Interviewer: This site asks an antibody to fill a hydrophobic, aromatic pocket while accommodating a rim where positive and negative charges sit side by side. The target is a peptidyl-prolyl cis-trans isomerase from Pseudomonadota.

Target sequence: MKLLSTAILGLTLTLALTACNKEKTPPAADTPAAASTPAAAPTAEVPTSAPAAAPVAATELQKIDTVVGTGKEAVAGATAVVHYTGWLFVPAAPDRHGDKFDSSVGREPFSFPLGGGQVIKGWDEGVQGMKVGGKRTLIVPASYGYGERGVGPIPPNSNLIFDVELLDVK

Starting antibody Fv: VH: QITLKESGPTLVKPTQTLTLTCTFSGFSRNTGLIEVSWIRQPPGKALEWLASIYSEGQKSNNPSLKSRLTVTKDTSKNQVVLTMTNMDPVDTATYYCARIDYTFNPDGLTMVWGQGTLVTVSS VL: DIQMTQSPSSLSTSVGDRVTITCRASQGISDGLAWYQQKPGKAPKLLIYAASNLYSGVASRFSGSGSGTDFTFTISSLQPEDVATYFCQQTYSYPWTFGQGTKLEIK

A model of the two together, with the target as the first chain:
Amino acid sequence: MKLLSTAILGLTLTLALTACNKEKTPPAADTPAAASTPAAAPTAEVPTSAPAAAPVAATELQKIDTVVGTGKEAVAGATAVVHYTGWLFVPAAPDRHGDKFDSSVGREPFSFPLGGGQVIKGWDEGVQGMKVGGKRTLIVPASYGYGERGVGPIPPNSNLIFDVELLDVK
Amino acid sequence: QITLKESGPTLVKPTQTLTLTCTFSGFSRNTGLIEVSWIRQPPGKALEWLASIYSEGQKSNNPSLKSRLTVTKDTSKNQVVLTMTNMDPVDTATYYCARIDYTFNPDGLTMVWGQGTLVTVSS
Amino acid sequence: DIQMTQSPSSLSTSVGDRVTITCRASQGISDGLAWYQQKPGKAPKLLIYAASNLYSGVASRFSGSGSGTDFTFTISSLQPEDVATYFCQQTYSYPWTFGQGTKLEIK
């Protein structure tokens, strides 16, 4: 059904093209030209959507509690159990979420020794002080993340933003 | 710990499509920054990266092979599958899968390779 | 694509000698470099990652250094079991690319 609605609307404009005389109507059906640029750059594409967004808005780790938990506090030496979602940090984007690169939501929770150097510095420092039931947004500068090297879908020198929910402390 | 094994045909005719499966055995985490890569090595030559797939299903393919490559995963079976179309004798190589767990620590990672499987392309 | 050029292509030396292999990237790759050992008929074995980090379980005679474009791999005292081909790999950006390898032999 969805297809039908669109098609009908499109056709009525044909008669008006002259009226606007701007003829921009470009029945240019827009243009297959766009199509020609294709996909052509498949592998390169993974990378490029992010770079332009790098005004350096994050130079320090930022921790923003969106829900303050009431349970056990995550302290160095404990094992934190979390759900998380991670995006490239794009200050101009909605919620500052650029491309999502990973999430545990809908999968098993992620468990790590807090302060143990098993995760990026932004997590080792940023999850400390959360209490079970809490939710925290971490804005992680590249130096607290993957630095100049990058990792997989995370380009070099990327600032990151995470939503972290603390599920348990062991 | 985790072991990887490549499986699929060892002899393929020119123009045919190759399908290889990488199966993980042992403990396997399917969340986090995990990359599974396909890498090949022609006899006596350097390694060549083919494609990677990540935890969220994001993919990267070697542009020199363009659209010949498809990589998919089945998390429930602990498998990653490589499909390579239009095989040619120059594609004769040992094909490896490798799993890299970055553990969110840029200075700490775990890497495991499969034993490799020789795929010969000839009539 | 980032090209990786290794030197030398082969090397023959004695047990106990210091071995040095170099790798040059065609552009800056920060510390995004790994070193591998590969014996005939076997998969590559990771030795060094992030230019200088020793992979778990790897002998301490292996080391790596460098950043940017010029990288060095060193075996401080060659052992008989170190006969292999050694490869560098840039891990900075896709596509991943490897050096052509250095075949190491004992005299």
């Amino acid at each position: 059904m969805k297809l039908l609605s669109t098609a009908i609307l499109g056709l009525t404009l044909t008669l008006a093209l002259t009226a606007c005389n701007k003829e921009k109507t470009p029945p240019a059906a827009d243009t297959p030209a766009a199509a020609s640029t294709p996909a052509a750059a498949p592998t390169a594409e993974v990378p490029t959507s992010a770079p332009a967004a790098a005004p350096v808005a994050a130079t320090e780790l930022q921790k923003i509690d969106t829900v303050v938990g009431t349970g056990k506090e995550a302290v160095a030496g404990a094992t934190a159990v979390v759900h998380y979602t991670g995006w490239l940090f794009v200050p101009a984007a909605p919620d500052r979420h650029g491309d999502k690169f990973d999430s545990s939501v809908g999968r098993e929770p992620f468990s790590f020794p807090l302060g143990g150097g098993q995760v990026i510095k932004g997590w080792d420092e940023g999850v400390q002080g959360m209490k079970v039931g809490g939710k925290r947004t971490l804005i992680v500068p590249a130096s607290y993340g993957y630095g100049e090297r990058g990792v997989g879908p995370i380009p070099p020198n990327s600032n990151l933003i995470f939503d972290v929910e603390l599920l348990d402390v062991k | 710990q985790i072991t990887l094994k490549e499986s699929g045909p060892t002899l393929v005719k020119p123009t045919q499509t190759l399908t290889l499966t990488c199966t993980f055995s042992g403990f396997s985490r399917n969340t986090g920054l995990i990359e599974v890569s396909w890498i090949r090595q022609p006899p006596g030559k350097a390694l060549e990266w083919l494609a990677s797939i990540y935890s969220e299903g994001q993919k990267s393919n070697n542009p020199s092979l363009k659209s010949r490559l498809t990589v998919t995963k089945d998390t429930s079976k602990n498998q990653v599958v490589l499909t390579m179309t239009n095989m040619d004798p120059v594609d004769t190589a040992t094909y490896y899968c490798a799993r890299i767990d970055y553990t969110f620590n840029p200075d700490g990672l775990t890497m495991v390779w499969g034993q490799g499987t020789l795929v010969t392309v000839s009539s | 694509d980032i090209q990786m050029t290794q030197s030398p292509s082969s090397l023959s030396t004695s047990v106990g000698d210091r071995v040095t292999i170099t790798c040059r990237a065609s552009q800056g790759i920060s510390d995004g470099l790994a070193w591998y050992q590969q014996k005939p008929g076997k998969a590559p074995k990771l030795l060094i990652y992030a230019a200088s980090n020793l992979y778990s379980g790897v002998a301490s005679r292996f080391s790596g250094s460098g950043s940017g474009t010029d990288f060095t791999f060193t075996i401080s005292s060659l052992q008989p079991e170190d006969v292999a081909t050694y490869f560098c790999q840039q891990t900075y950006s896709y596509p991943w690319t490897f050096g052509q390898g250095t075949k190491l032999e004992i005299k």

How do they meet?

Designer: All structures and outcomes here are computed, and none is confirmed by experiment. Numbering runs sequentially along each chain; antibody residues are marked heavy or light, and the rest are the target's. Heavy Phe104 in CDR-H3 sits in the pocket formed by Tyr84, Phe110, Val119 and Trp123. CDR-H1 and CDR-H2 face the rim of Lys100, Asp102 and Arg107, while light Tyr92 lies against Arg149 and Pro156. Each mutant is compared with the template, the best design so far.

Interviewer: What happens with heavy p.Thr31Ala + heavy p.Glu56Asp?

Designer: Heavy Thr31 rests on Arg107. Heavy Glu56 forms salt bridges with Lys100 and Arg107 and a hydrogen bond to the Ser103 backbone, but lies near the similarly charged Asp102. Predicted affinity decreases, so the template stays. The mutant cannot be placed reliably; shortening two neighbours of Arg107 may loosen the rim, but that is conjecture.

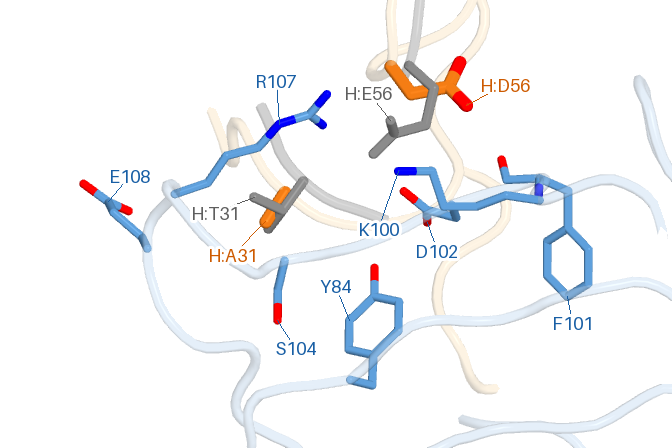
Heavy p.Thr31Ala + heavy p.Glu56Asp laid onto the template's pose near Lys100, Asp102 and Arg107, with old side chains gray, new ones orange and target residues blue. Each close-up shows one of several predicted models, with close polar atoms joined by dashes; a bond that most other predictions lack is treated as absent in the text.

Interviewer: And heavy p.Glu56Phe alone?

Designer: This removes the carboxylate that pairs with Lys100 and Arg107. Predicted affinity is about the same, and the mutation is set aside. The ring lies against Lys100, Asp102 and Ser103, and a shift in pose costs heavy Pro106 its backbone hydrogen bond to Arg149. Relief of the repulsion from Asp102 may offset the lost bonds.

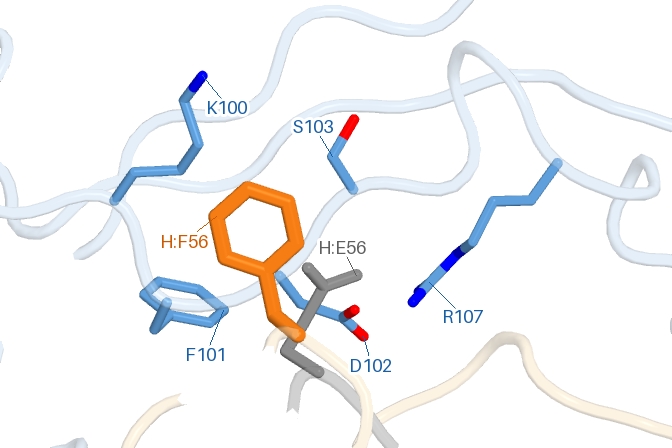
Heavy p.Glu56Phe beside target Lys100, Asp102, Ser103 and Arg107.

Interviewer: What about heavy p.Gly32Arg + light p.Gly32Tyr?

Designer: The backbone of heavy Gly32 hydrogen-bonds to Tyr84, and light Gly32 grazes Arg149. The modelled interface deteriorates sharply, and both glycines stay. No dependable pose emerges. Either site might lack room for a large side chain or need glycine's flexibility.

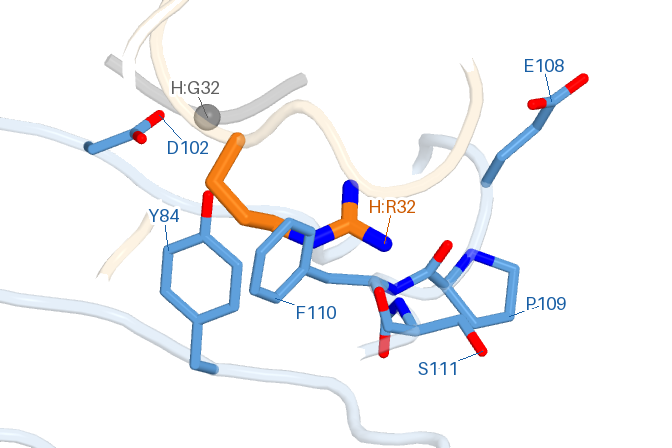
Heavy p.Gly32Arg laid onto the template's pose near target Tyr84, Asp102 and Phe110.

Interviewer: How does heavy p.Thr103Ser fare?

Designer: Heavy Thr103, in CDR-H3, only brushes Gln118. Predicted affinity hardly moves, so threonine remains. The antibody sits differently, with serine just reaching Tyr146, which suggests that the missing methyl group contributes little.

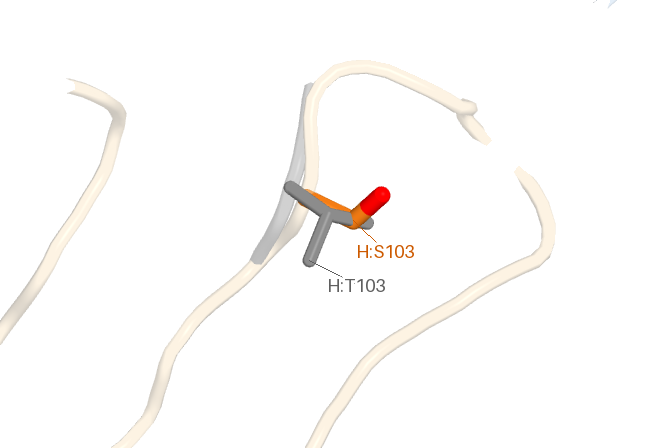
Heavy p.Thr103Ser, with the template laid onto the new pose and no target residue near enough to draw.

Interviewer: What of heavy p.Glu56Ala + heavy p.Phe104Leu?

Designer: Heavy Glu56 holds its rim salt bridges, while heavy Phe104 fills the pocket and shares a backbone hydrogen bond with Ile120. The modelled interface comes out about level, and the template is unchanged. In a different pose, alanine touches Lys100 and Phe101, and leucine keeps the pocket contacts and backbone bond. The pocket seems not to require an aromatic ring, although opposing effects could be cancelling.

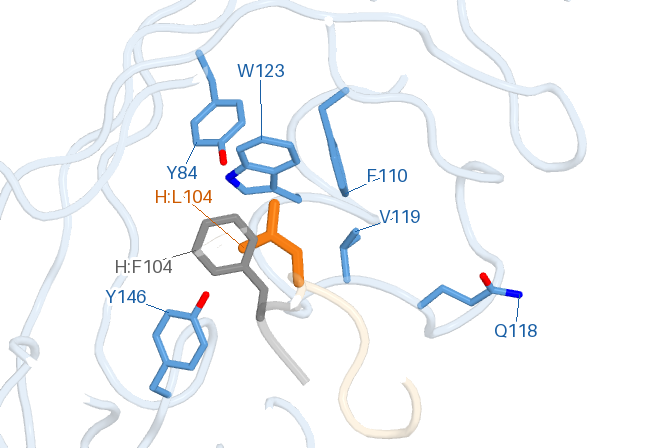
Heavy p.Phe104Leu among target Tyr84, Phe110, Val119 and Trp123, with the template laid onto the new pose.

Interviewer: And heavy p.Ser55Gln + heavy p.Phe104Leu?

Designer: Heavy Ser55, in CDR-H2, bonds to Arg107 through its backbone, and heavy Phe104 occupies the pocket as before. Predicted affinity increases, making this the template. With a shift in pose, glutamine lies against Arg107, and leucine retains Tyr84, Phe110, Trp123 and the Ile120 bond, though not Val119. The longer rim residue and smaller pocket residue may seat well together, but neither earns the credit alone.

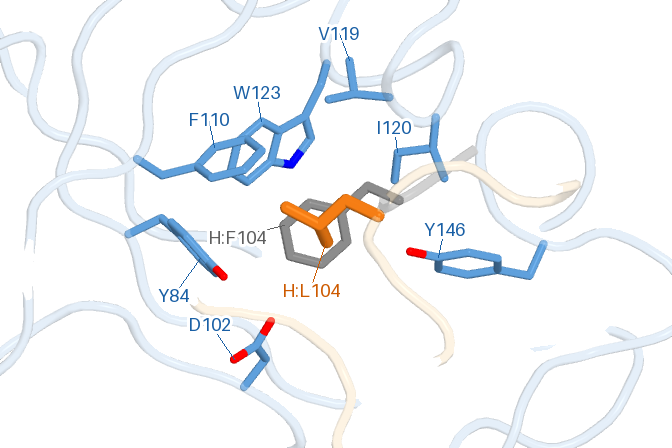
Heavy p.Phe104Leu with target Tyr84, Phe110, Ile120 and Trp123.

Interviewer: What does heavy p.Tyr54Phe do?

Designer: Heavy Tyr54, in CDR-H2, covers Gly152 and Pro153. Removing its hydroxyl is expected to help, and the mutation is carried forward. Phenylalanine keeps both contacts, although the pose shifts and a salt bridge between heavy Asp107 and Arg149 is lost. This largely nonpolar patch plausibly prefers a ring with no polar group to desolvate.

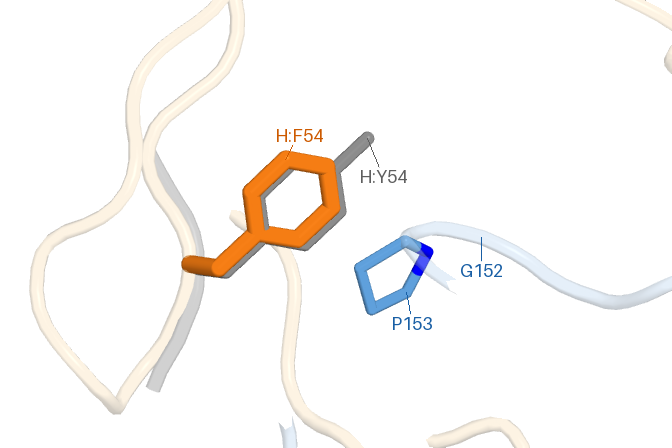
Heavy p.Tyr54Phe against target Gly152 and Pro153.

Interviewer: How about heavy p.Leu33Met + light p.Ser93Ile?

Designer: Heavy Leu33, in CDR-H1, now contacts Phe101, Asp102 and Ile154; light Ser93, in CDR-L3, has no consistent partner. The modelled interface improves, and both mutations join the template. Methionine adds Tyr146 and Pro153, isoleucine reaches Pro156, and the adjusted pose restores the salt bridge from heavy Asp107 to Arg149. Broader hydrophobic coverage is the likely reason, with each mutation's share unknown.

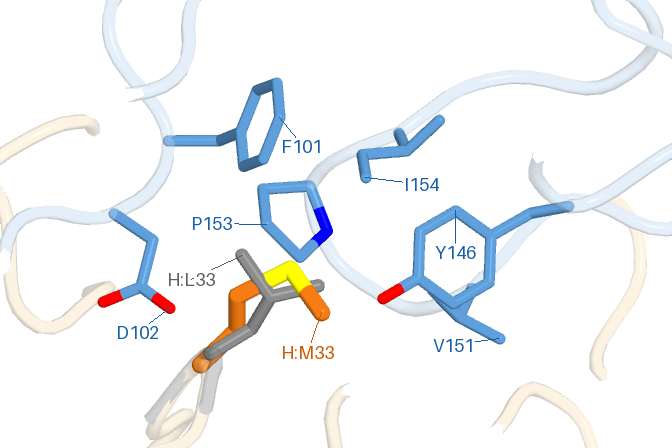
Heavy p.Leu33Met among target Phe101, Asp102, Tyr146, Pro153 and Ile154.

Interviewer: What does heavy p.Glu56Phe do on this template?

Designer: Here heavy Glu56 touches Lys100, Phe101 and the like-charged Asp102, with a salt bridge to Lys100 only. Predicted affinity increases, and phenylalanine is adopted. In a new pose, it spans Lys100 through Ser103. The same mutation is neutral on the starting design, perhaps because glutamate there also pairs with Arg107 and so has more to lose. A mutation's value can depend on its background.

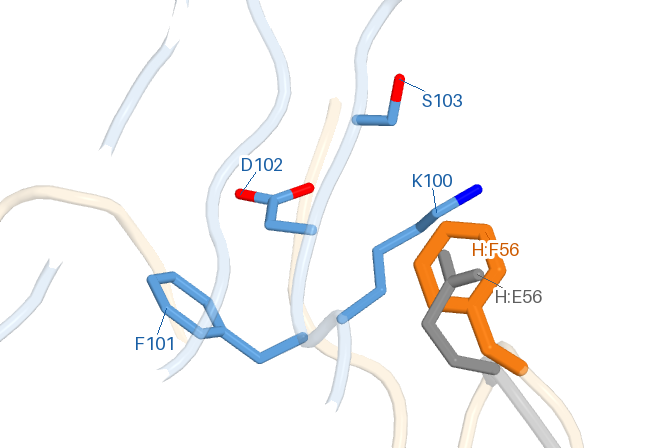
Heavy p.Glu56Phe along target Lys100, Phe101, Asp102 and Ser103, with the template laid onto the new pose.

Interviewer: And heavy p.Arg29Leu?

Designer: Heavy Arg29, in CDR-H1, makes only glancing contact with Arg107. The swap is expected to hurt, so arginine stays. Leucine finds no stable partner, and the pose changes. The contacts do not explain the loss; arginine may support the loop's shape.

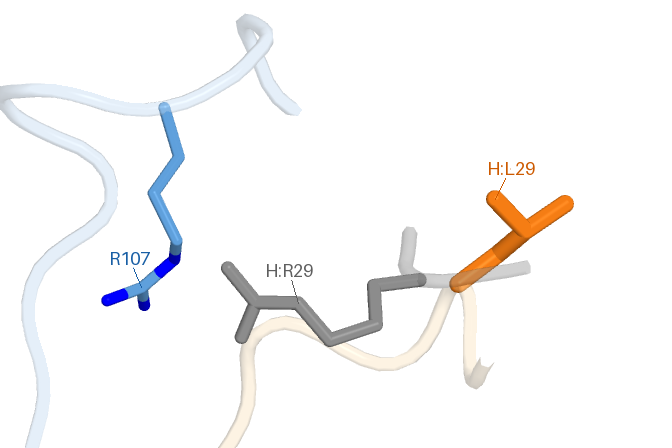
Heavy p.Arg29Leu near target Arg107.

Interviewer: What comes of heavy p.Lys59Arg + heavy p.Tyr102Ile?

Designer: Heavy Lys59, in CDR-H2, has no lasting target contact, whereas heavy Tyr102, in CDR-H3, lies across Val151, Gly152 and Pro153. Predicted affinity decreases greatly, and neither mutation is kept. In a different pose, arginine makes backbone hydrogen bonds with Ala44 and Val46, outside the main site, and isoleucine retains only Val151. Losing the broad ring is a plausible cause, though the pair cannot be separated.

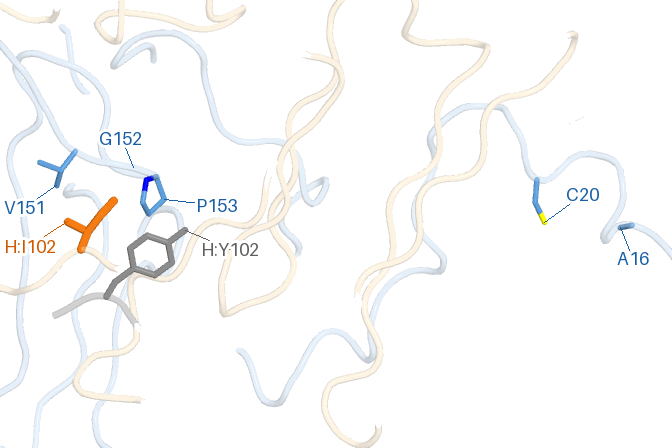
Heavy p.Tyr102Ile with target Val151, Gly152 and Pro153.

Interviewer: What about heavy p.Gly108Asp?

Designer: Heavy Gly108, in CDR-H3, makes no persistent contact with the target. The modelled interface improves, and this becomes the template. Aspartate makes none either, but the pose shifts: heavy Asn30 gains hydrogen bonds to Arg107 and the Pro109 backbone, and the heavy Gly32 backbone gains one to Asp102, while heavy Met33 loses Ile154. The effect looks indirect, perhaps arising from a less flexible loop.

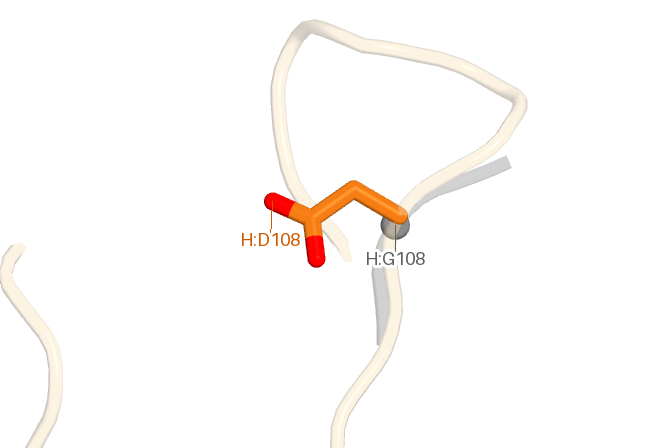
Heavy p.Gly108Asp, with no target residue close enough to show.

Interviewer: How does heavy p.Thr31Asp + heavy p.Tyr102His turn out?

Designer: Heavy Thr31 skims Asp102 and Arg107, and heavy Tyr102 covers Val151 through Pro153. There is a large decrease in predicted affinity, so the template stands. Aspartate only brushes Arg107, and histidine misses Pro153. As the pose shifts, heavy Asn30 loses hydrogen bonds to Arg107, Glu108 and Pro109. New packing of heavy Met33 on Ile154 and light Tyr94 on Val46 apparently cannot compensate. The smaller ring, an acid near Asp102, or both could be responsible.

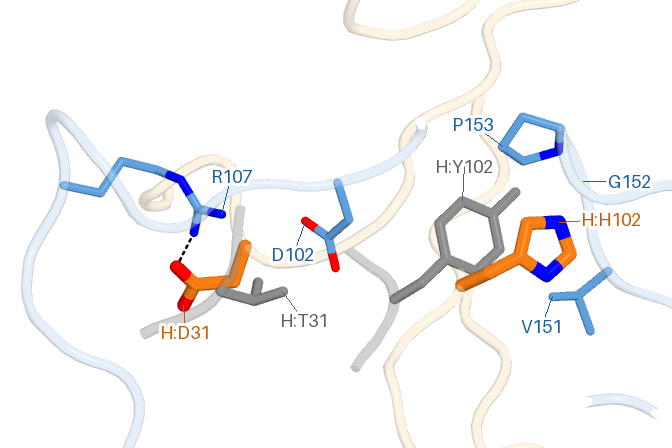
Heavy p.Thr31Asp + heavy p.Tyr102His with target Asp102, Arg107, Val151, Gly152 and Pro153.

Interviewer: And heavy p.Phe54Ile + light p.Gly32Tyr?

Designer: Heavy Phe54 rests on Gly152 and Pro153, and light Gly32, in CDR-L1, scarcely meets Arg149. The modelled interface deteriorates severely, and both mutations are dropped. Isoleucine keeps only Pro153. Tyrosine lies against Arg149 and bonds to its backbone and that of Glu148, but the shifted pose separates light Ala50 from Arg149 and heavy Phe56 from Ser103, and breaks the bond from heavy Asn30 to Pro109. The new bonds seem to be outweighed by these losses. Light p.Gly32Tyr accompanies two steep declines, though never alone.

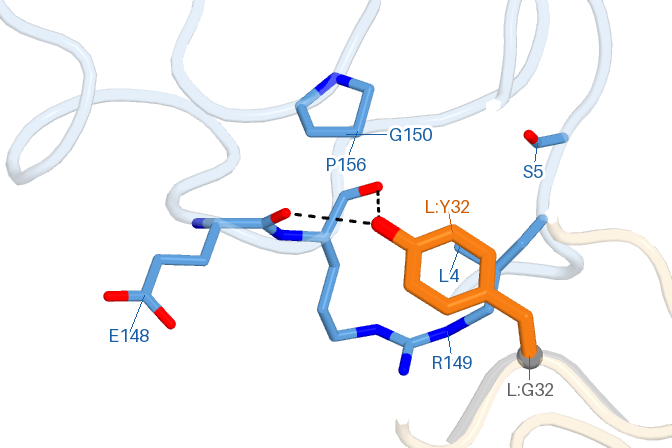
Light p.Gly32Tyr near target Glu148, Arg149 and Pro156, with the template laid onto the new pose.

Interviewer: Which design is best overall?

Designer: It carries heavy p.Leu33Met + p.Tyr54Phe + p.Ser55Gln + p.Glu56Phe + p.Phe104Leu + p.Gly108Asp, together with light p.Ser93Ile. Its predicted affinity is far above the starting design's, and its interface is modelled with confidence.

Final sequence: VH: QITLKESGPTLVKPTQTLTLTCTFSGFSRNTGMIEVSWIRQPPGKALEWLASIFQFGQKSNNPSLKSRLTVTKDTSKNQVVLTMTNMDPVDTATYYCARIDYTLNPDDLTMVWGQGTLVTVSS VL: DIQMTQSPSSLSTSVGDRVTITCRASQGISDGLAWYQQKPGKAPKLLIYAASNLYSGVASRFSGSGSGTDFTFTISSLQPEDVATYFCQQTYIYPWTFGQGTKLEIK

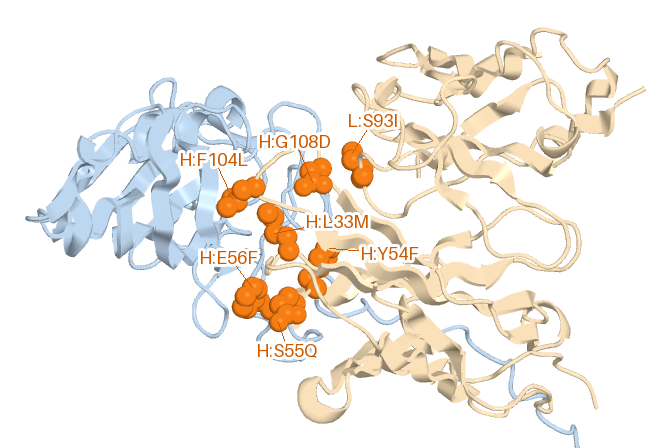
The whole final complex, with the target pale blue, the antibody pale orange and side chains that differ from the start as orange spheres.

Interviewer: So what does this target want from a binder?

Designer: The predictions favor a hydrophobic side chain at heavy 104, where leucine suffices to contact Tyr84, Phe110, Val119, Trp123 and Phe162 while its backbone bonds to Ile120. Beside it, heavy Pro106 rests on Ile120 and Tyr146. They favor broad rings, heavy Phe54 and heavy Tyr102, over Val151 through Pro153, and a flexible nonpolar chain at heavy 33. At the rim, phenylalanine suits heavy 56 in the later background, and heavy Asn30 supplies hydrogen bonds. Light Asp31 pairs with Arg149, which light Ala50 and light Tyr92 also contact.

The predictions argue against leucine at heavy 29. On the less certain evidence of paired mutations, they also discourage bulky replacements for Gly32 on either antibody chain, smaller side chains at heavy 54 or heavy 102, and alanine or aspartate at heavy 31.